A binder for the Cro protein of Ruthgordonvirinae faces a chemically mixed site, where helices set aromatic and aliphatic side chains among arginines and lysines, and a nearby tail carries several acids. The problem is to cover nonpolar surface while finding partners for the charges around it. All structures and outcomes described here are computed, and none comes from an assay.

The target sequence is MQHGKPAILRVNQDAVRQGMKRKRIPNFDVLAERLSVSRATIYRTVTGSDTPNPAVLAGLHLWLGIPWTRLLVAEDPNVDTASERLAS

The starting antibody Fv is VH: QVQLVQSGGEVKKPGASVKVSCKASGYTFTDYLISWVRQAPGQGLEWMGWITSGDIDTNYEQKFQGRVTMTTDTSTGTAYMELRSLTSDDTAVYYCARIPIFFFFGVFDDDITVWGQGTTVTVSS VL: DIQLTQSPDSLAVSLGERATINCKSSQSLLRRSSQKNYLAWYQQKPGQPPKLLIYWGSTRASGVPDRFSGSGSGTDFTLTISSLQAEDVAVYYCQQYVSKTFTFGGGTKVDIK

Structure prediction before any mutation:
């Protein structure tokens, strides 16, 4: 029996970009200001460089109006999708 | 209209280093990758690596790993590529290109990829 | 490591005739999450930087004439110039961006016959 790794939470990048467009947010600097987090925290959450930051997720849902079911993506680490993530 | 302006051509001796700059006119670098590509005389395009604005992430082609350093200065909107331990095989035109990060993920953005004019680096004894 | 193989290496086509350039990838460029092929086509004239023609396999970049079209999916892609013009004499490159490295094809030189 193989012991797999737990599921990985990721962010739907298309949902984020569409939310930014709807709210007329032109870039991550402005988004970071609106969400009261650093630009680096936004970047790492959106690109998948780090585990999604809870404050970023909450802000994307609340202030960009992104439904949870659209925003959140579960990734199975036992299936290789690494080519779909921006590397660090 | 965004333009990328690169530093001028350079002549170097083997063993030296070169640092090429790439400045975006009138824009901050947020939400972009800066990709560096070179082209030896009469040869095809060779990708060297990319860096995200603010130096959050980098990815270097393996052949350059250890001799290339890419950085950004977000206060000036400038990207830099430094290549060390030059040989005659490094004689090429070096290009920078700015790629919107959401484009990389397959999300259409009104921003499109923009290229610098190129910087000729000649390495000769 | 994704390898892109272009064919032919060079091509001579009469003005107004069709030019066809092929690009084959060692791995699929179709990303299932987006349903897009992460392949671009570039045109490069001597002394100039490359110019983006096609992205996502088949989408023309802004300002690119409609005689340029991209087709294909997965591992096999084609750039077609439906009626070659004198200003289309250039080297054409395919490039993948599905992976963390941005591999280019070797290029195809297009000349007037």
């Amino acid at each position: 029996m193989q012991h797999g790794k737990p599921a990985i939470l990721r962010v739907n990048q298309d949902a984020v970009r569409q939310g930014m467009k709807r709210k007329r947010i032109p870039n991550f600097d402005v988004l970071a200001e609106r969400l009261s987090v650093s630009r680096a925290t936004i970047y790492r959450t959106v690109t998948g460089s780090d585990t999604p930051n809870p404050a970023v997720l909450a802000g994307l849902h609340l202030w960009l109006g992104i439904p949870w079911t659209r925003l959140l993506v579960a990734e199975d680490p036992n299936v290789d999708t690494a080519s779909e993530r921006l590397a660090s | 209209q965004v333009q990328l302006v690169q530093s001028g051509g350079e002549v170097k001796k083997p063993g030296a280093s070169v640092k090429v700059s790439c400045k975006a006119s009138g824009y901050t670098f947020t939400d972009y990758l800066i990709s560096w590509v070179r082209q030896a005389p009469g040869q095809g395009l060779e990708w060297m690596g990319w860096i995200t604005s603010g130096d959050i992430d980098t990815n270097y082609e393996q052949k350059f790993q250890g001799r290339v350093t890419m950085t950004t200065d977000t206060s000036t909107g400038t990207a830099y590529m430094e290549l060390r331990s030059l040989t005659s095989d490094d004689t090429a035109v070096y290009y920078c290109a700015r790629i919107p990060i959401f484009f990389f993920f397959g999300v259409f953005d009104d921003d499109i990829t923009v290229w610098g004019q190129g910087t000729t680096v000649t390495v000769s004894s | 490591d994704i390898q892109l193989t272009q064919s032919p290496d060079s091509l001579a086509v009469s003005l107004g005739e069709r030019a066809t350039i092929n690009c084959k990838s060692s791995q699929s460029l179709l990303r299932r999450s987006s349903q897009k092929n992460y392949l671009a086509w570039y045109q490069q004239k001597p002394g100039q930087p490359p110019k983006l023609l096609i992205y996502w396999g088949s989408t023309r970049a802004s300002g690119v004439p409609d005689r340029f079209s991209g087709s294909g999916s997965g591992t096999d892609f084609t750039l077609t110039i439906s009626s070659l013009q004198a200003e289309d004499v250039a080297v054409y490159y395919c490039q993948q961006y599905v992976s963390k490295t941005f591999t280019f094809g070797g290029g195809t030189k297009v000349d007037i016959k």

Numbering is sequential along each chain. Binder residues are labelled heavy or light, and unlabelled residues belong to the target. Each trial edits the incumbent, the best design so far.

The first trial makes light R32→S in CDR-L1, where the arginine only grazes E84. In silico, the edit should not alter affinity, and the incumbent stays. The serine finds no lasting partner, the pose shifts, and heavy T30 comes to rest against N27. The arginine probably contributes little in this setting.

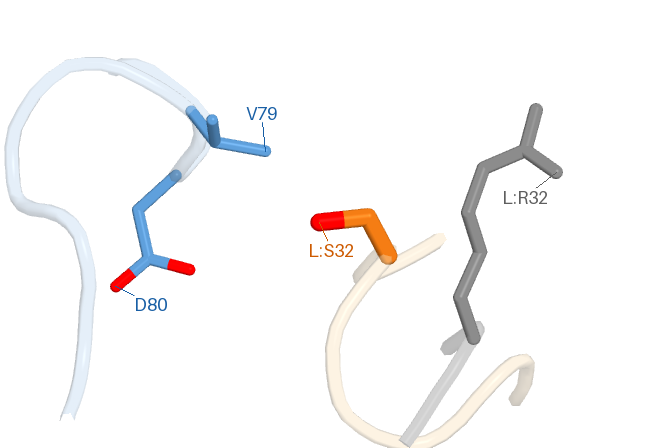
Light R32→S near target V79 and D80, with the old side chain gray, the new one orange and target residues blue. Here and below, any dashes link polar atoms that lie close in one sampled model; the text follows the consensus of the predictions, so the two can differ.

Consider next heavy D31→Y, heavy S53→Y, heavy F102→H and light V98→T. Heavy D31, in CDR-H1, lies against N27 and F28 and hydrogen-bonds to the F28 backbone, while heavy S53, in CDR-H2, hydrogen-bonds to R39. Heavy F102, in CDR-H3, sits among Q13, R17, M20, F28 and V46; light V98, in CDR-L3, has no stable contact. Predicted affinity is lowered, and the edits are dropped. No reliable pose emerges. Disturbed hydrogen bonds and a more polar ring in a largely nonpolar patch are both plausible causes.

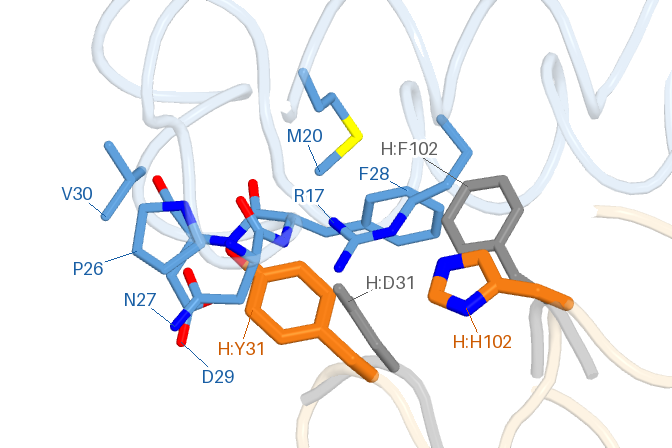
Heavy D31→Y and F102→H, overlaid on the earlier pose, with target R17, M20, N27 and F28.

Heavy F29→S replaces a CDR-H1 residue with no persistent target contact. The computed affinity of this variant comes out ahead, and it becomes the incumbent. The new serine makes a backbone hydrogen bond with N27. Removing the ring may let the loop settle closer to the target.

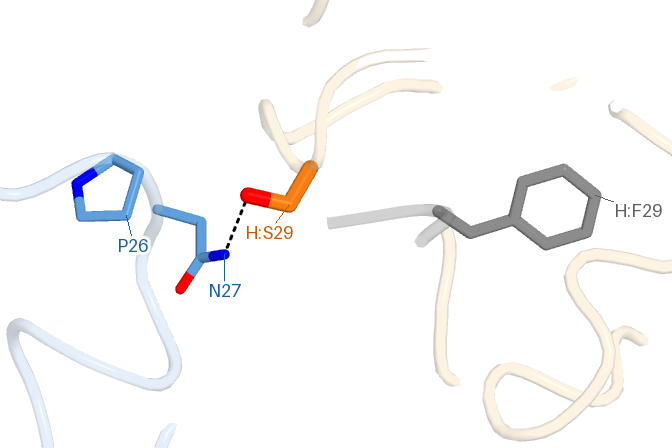
Heavy F29→S beside target P26 and N27, with the old binder overlaid on the new pose.

Heavy D31→Y now accompanies heavy F105→W, V107→I and D109→G in CDR-H3. Heavy D31 has by this point added a salt bridge to R39. Heavy F105 contacts Q13 and T47, heavy V107 contacts Q13, D14 and R17, and heavy D109 pairs with R17. Following these edits, the binder is predicted to bind far more weakly, and they are discarded. The pose is uncertain, but removing acids that face arginines while enlarging packed side chains could cost both attraction and fit.

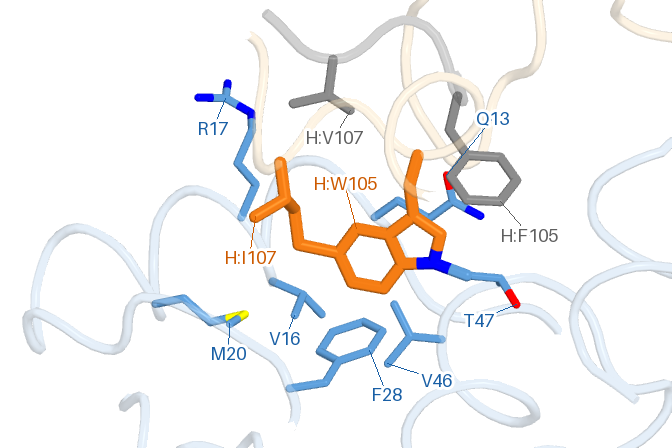
Heavy F105→W and V107→I with target Q13, R17, V46 and T47.

The next trial combines heavy T30→A, heavy I56→A, light S33→N and light V98→M. Heavy I56, in CDR-H2, rests on R39, A40 and Y43. The others make glancing contacts: heavy T30 with P26 and N27, light S33 with E84, and light V98 with S83. In silico, the set should lower affinity sharply, so the incumbent stands. Without a dependable pose, lost packing at heavy 56 is only one candidate explanation.

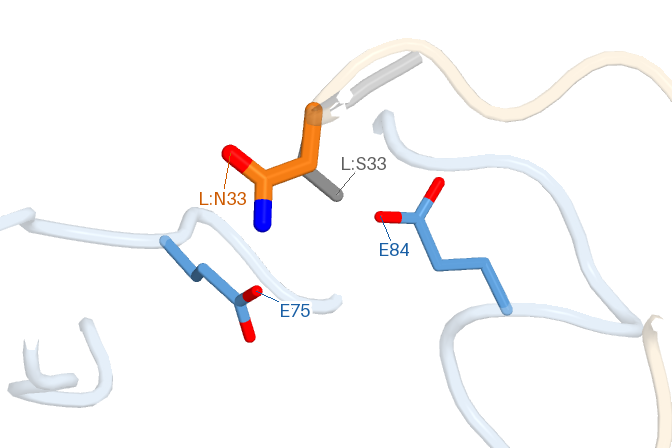
Light S33→N, overlaid on the earlier pose, with target E75 and E84.

Consider light L30→W, at a CDR-L1 position that brushes T81. Predicted affinity is neither raised nor lowered, and the leucine is retained. Tryptophan brushes T81 just as lightly, suggesting that the extra bulk finds little to cover.

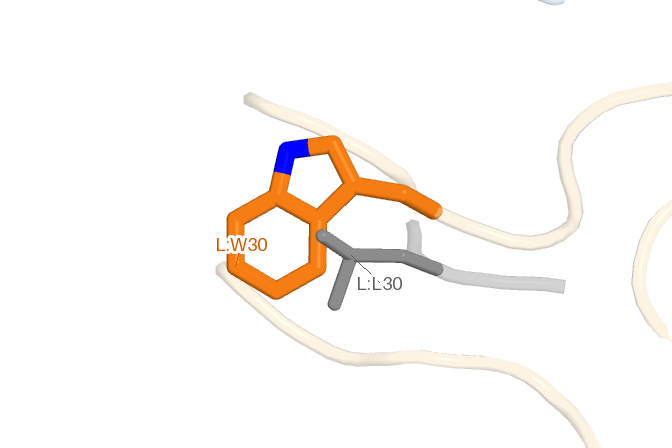
Close-up of light L30→W, with no target residue near enough to draw.

Heavy D31→H, I56→V and D57→Y alter the aspartate at F28 and R39, the isoleucine on R39, A40 and Y43, and a CDR-H2 aspartate that both packs against and hydrogen-bonds to Y43. The variant's computed affinity comes out far behind, and it is set aside. It cannot be placed with confidence. Losing both carboxylates near a basic surface is a likely liability, though the edits cannot be separated.

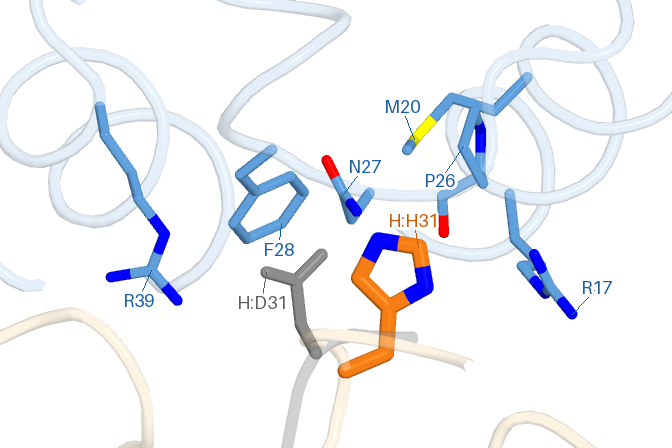
Heavy D31→H, overlaid on the earlier pose, with target N27, F28 and R39.

Heavy T52→D, S53→Q, D57→L and F102→K come together. Heavy T52 and D57 contact Y43, heavy S53 bonds to R39, and heavy F102 nestles against R17, M20, F28 and V46. Following these edits, modelled binding is much weaker, and none is kept. No trustworthy pose results. A lysine seems ill suited to a nonpolar patch bordered by arginine, but the changes around Y43 may matter as much.

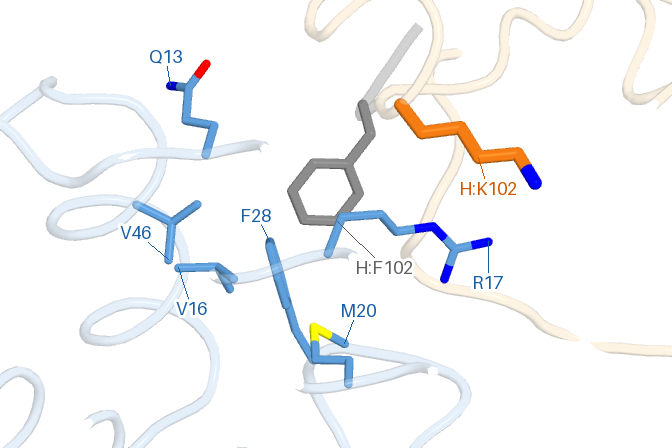
Heavy F102→K, overlaid on the earlier pose, with target R17, M20, F28 and V46.

Heavy I56→V returns with heavy V107→W and D110→Y. The isoleucine lies on R39, A40 and Y43, the valine lies on Q13, D14 and R17, and the CDR-H3 aspartate just reaches K21. In silico, the combination should greatly lower affinity, and the incumbent is unchanged. The pose is unresolved; bulky rings may crowd the helix bearing R17.

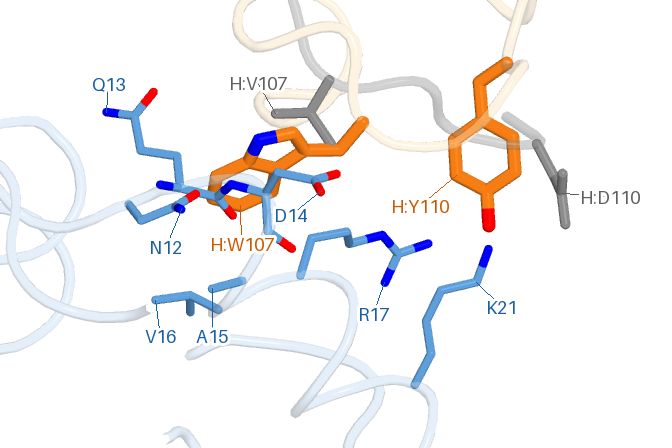
Heavy V107→W and D110→Y, overlaid on the earlier pose, with target Q13, D14, R17 and K21.

Consider heavy D31→S alone, at the residue that packs against N27 and F28, bonds to the F28 backbone and pairs with R39. Predicted affinity is steeply lowered, and the aspartate stays. No convincing pose remains. Since even a small polar replacement fares badly, the carboxylate itself appears important. Its loss could be enough to explain the earlier variants with tyrosine or histidine here.

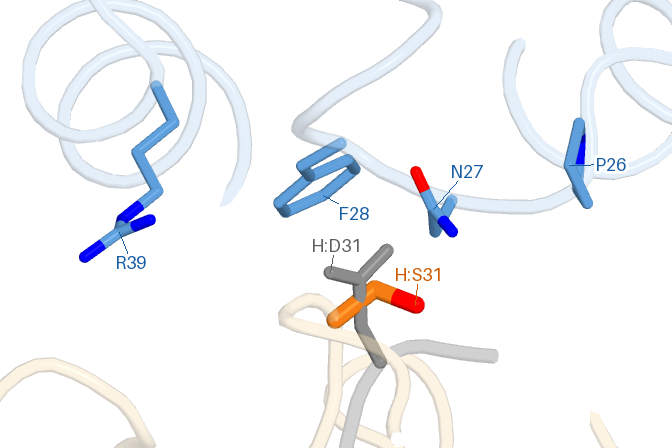
Heavy D31→S with target P26, N27, F28 and R39.

Heavy F108→G removes a CDR-H3 ring that has no regular target contact. The variant's computed affinity comes out ahead, making it the incumbent. The glycine only skims D14 and R17, but its neighbours rearrange: heavy F105 gains F28, Y43 and V46, while heavy F102 loses V46 and heavy V107 loses R17. Added flexibility probably lets the loop pack better overall.

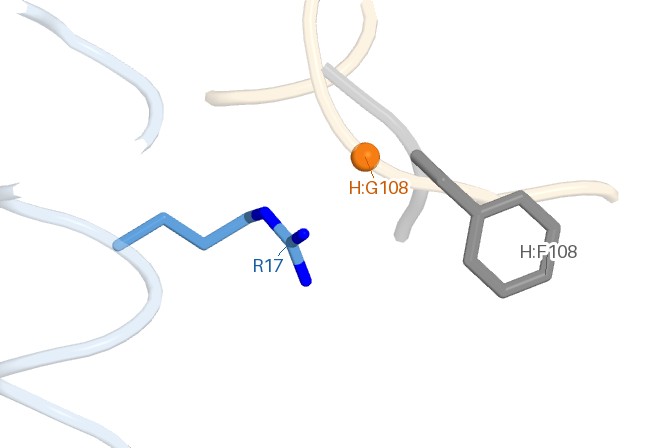
Heavy F108→G beside target R17.

Heavy D31→L and G54→R are joined by light L30→A and R32→L. Heavy D31 holds its contacts with N27, F28 and R39, and light R32 now forms a salt bridge with E84. Heavy G54, in CDR-H2, and light L30 have no settled partners. Following these edits, the binder is expected to bind far more weakly, and they are abandoned. The model offers no secure pose. Losing heavy D31 may suffice, which leaves the other edits unjudged.

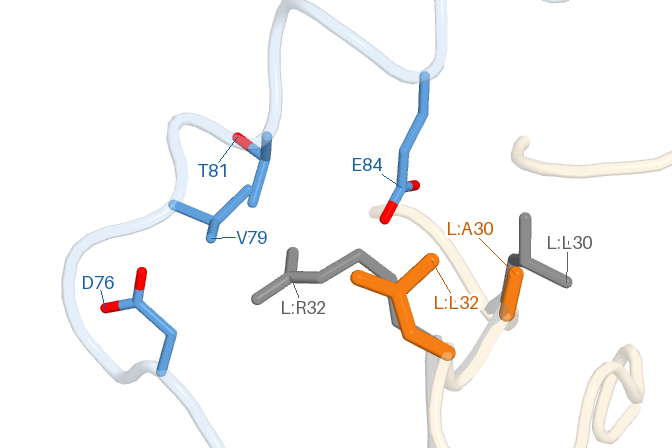
Light R32→L and L30→A, overlaid on the earlier pose, with target D76, T81 and E84.

The next trial brings heavy L33→Y, heavy S53→D, heavy F104→P and light L30→F. Heavy S53 hydrogen-bonds to R39, heavy F104 in CDR-H3 grazes Y43, and neither heavy L33 in CDR-H1 nor light L30 has a steady partner. In silico, the set should raise affinity, and all of it passes into the incumbent. The new contacts are faint: heavy Y33 with Y43 and T47, heavy D53 with R39, and light F30 with D80. The proline makes none that lasts.

The pose also shifts, bringing heavy I101 onto Y43 and heavy F102 onto Q13 and V46. Heavy S29 loses its bond to N27, heavy D31 its salt bridge, and heavy F105 its contact with Q13. Better CDR-H3 seating may outweigh these losses, but no single edit can be credited.

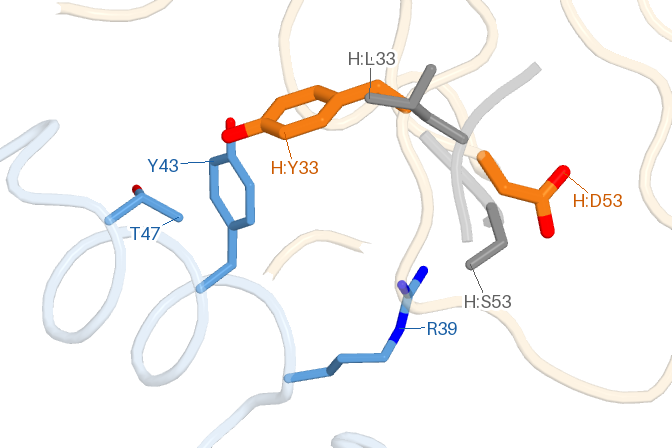
Heavy S53→D and L33→Y with target R39, Y43 and T47.

Consider heavy I56→V by itself, where the isoleucine covers A40 and Y43. Predicted affinity is essentially unchanged, and the incumbent remains. Valine loses steady contact, and a salt bridge from light R32 to D80 also disappears. Both seem dispensable here, hinting that the earlier sets containing this valine suffered from their other edits.

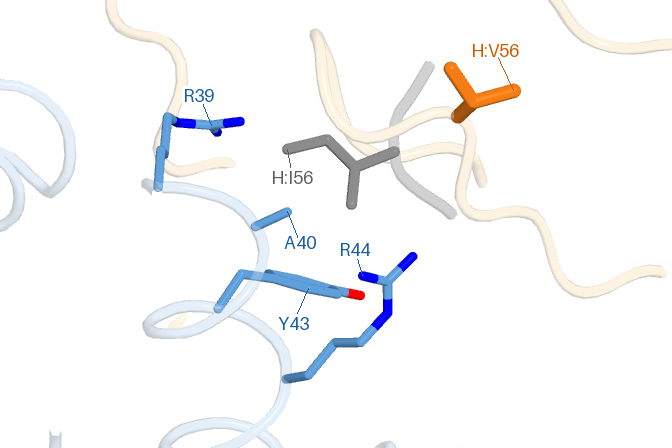
Heavy I56→V with target R39, A40, Y43 and R44.

Light R32→S reappears with heavy D55→G in CDR-H2 and light F102→W in CDR-L3. Only the arginine has a stable contact, its salt bridge with D80. The variant's computed affinity comes out ahead, and it takes over as incumbent. Light S32 hydrogen-bonds to D80, including through the backbone, while the other new residues remain without steady partners. In a shifted pose, heavy D31 regains its salt bridge to R39, heavy D53 makes a backbone hydrogen bond with R39, and heavy I101 reaches F28. The serine edit was neutral alone on an earlier design, so the gain may depend on its companions or the changed background.

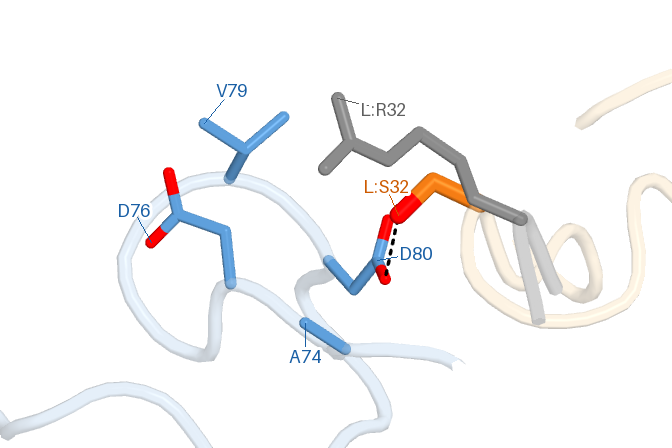
Light R32→S with target A74, D76, V79 and D80.

Light V98→Y enlarges a residue that now packs against A82. Following the edit, the binder is predicted to bind about as strongly as before, and valine is kept. Tyrosine only skirts E75 and D80, while light R31 gains packing on E75. One modest contact apparently substitutes for another.

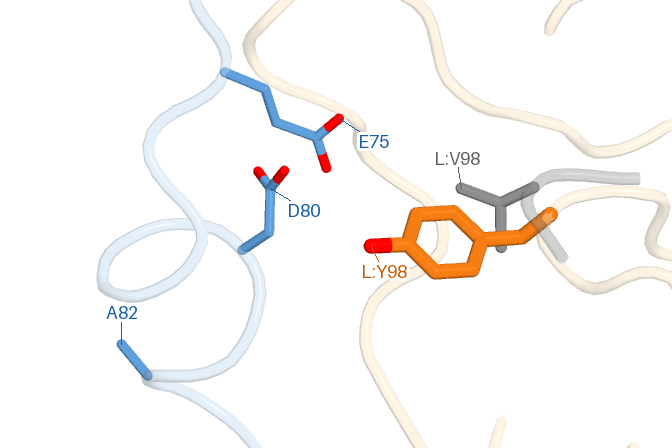
Light V98→Y with target E75, D80 and A82.

The best design overall carries heavy F29→S, L33→Y, S53→D, D55→G, F104→P and F108→G, with light L30→F, R32→S and F102→W. It is predicted to bind far better than the start, through a confidently modelled interface.

Its sequence is VH: QVQLVQSGGEVKKPGASVKVSCKASGYTSTDYYISWVRQAPGQGLEWMGWITDGGIDTNYEQKFQGRVTMTTDTSTGTAYMELRSLTSDDTAVYYCARIPIFFPFGVGDDDITVWGQGTTVTVSS VL: DIQLTQSPDSLAVSLGERATINCKSSQSLFRSSSQKNYLAWYQQKPGQPPKLLIYWGSTRASGVPDRFSGSGSGTDFTLTISSLQAEDVAVYYCQQYVSKTWTFGGGTKVDIK

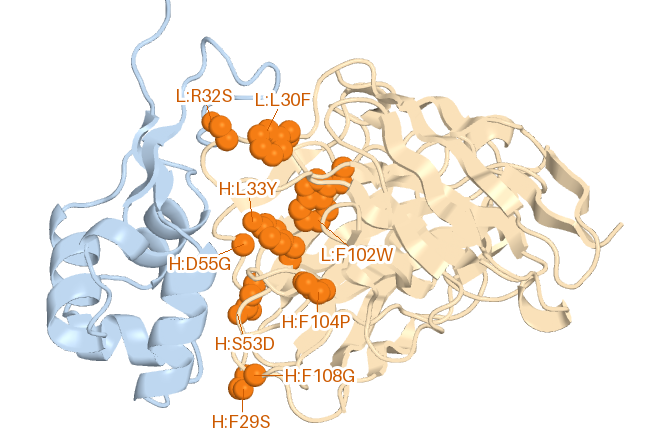
The whole final complex, with the target pale blue, the binder pale orange and side chains that differ from the start as orange spheres.

The predictions favor nonpolar packing on this target, flanked by acids. Heavy F102 supplies an aromatic ring for the patch around V16, M20, F28 and V46, and heavy I101 covers F28 and Y43. Heavy Y33, T52, I56 and D57 also surround Y43, although valine is tolerated at heavy 56. The best-supported requirement is aspartate at heavy 31, which meets the F28 backbone and R39. Heavy D53 also pairs with R39, and heavy D109 with R17 and K21. Small residues are favored at heavy 29 and 108, probably because they let the loops settle. Toward the tail, light R31, S32 and S33 offer charge and hydrogen bonds to E75 and D80, though light R31 also lies close to the like-charged R10.

Above all, the predictions argue against replacing heavy D31. More tentatively, since these edits appear only in groups, they discourage polar residues at heavy 102, larger ones at heavy 107, and removal of the acids at heavy 57 and 109. Extra bulk alone at light 30 or 98 brings no predicted gain.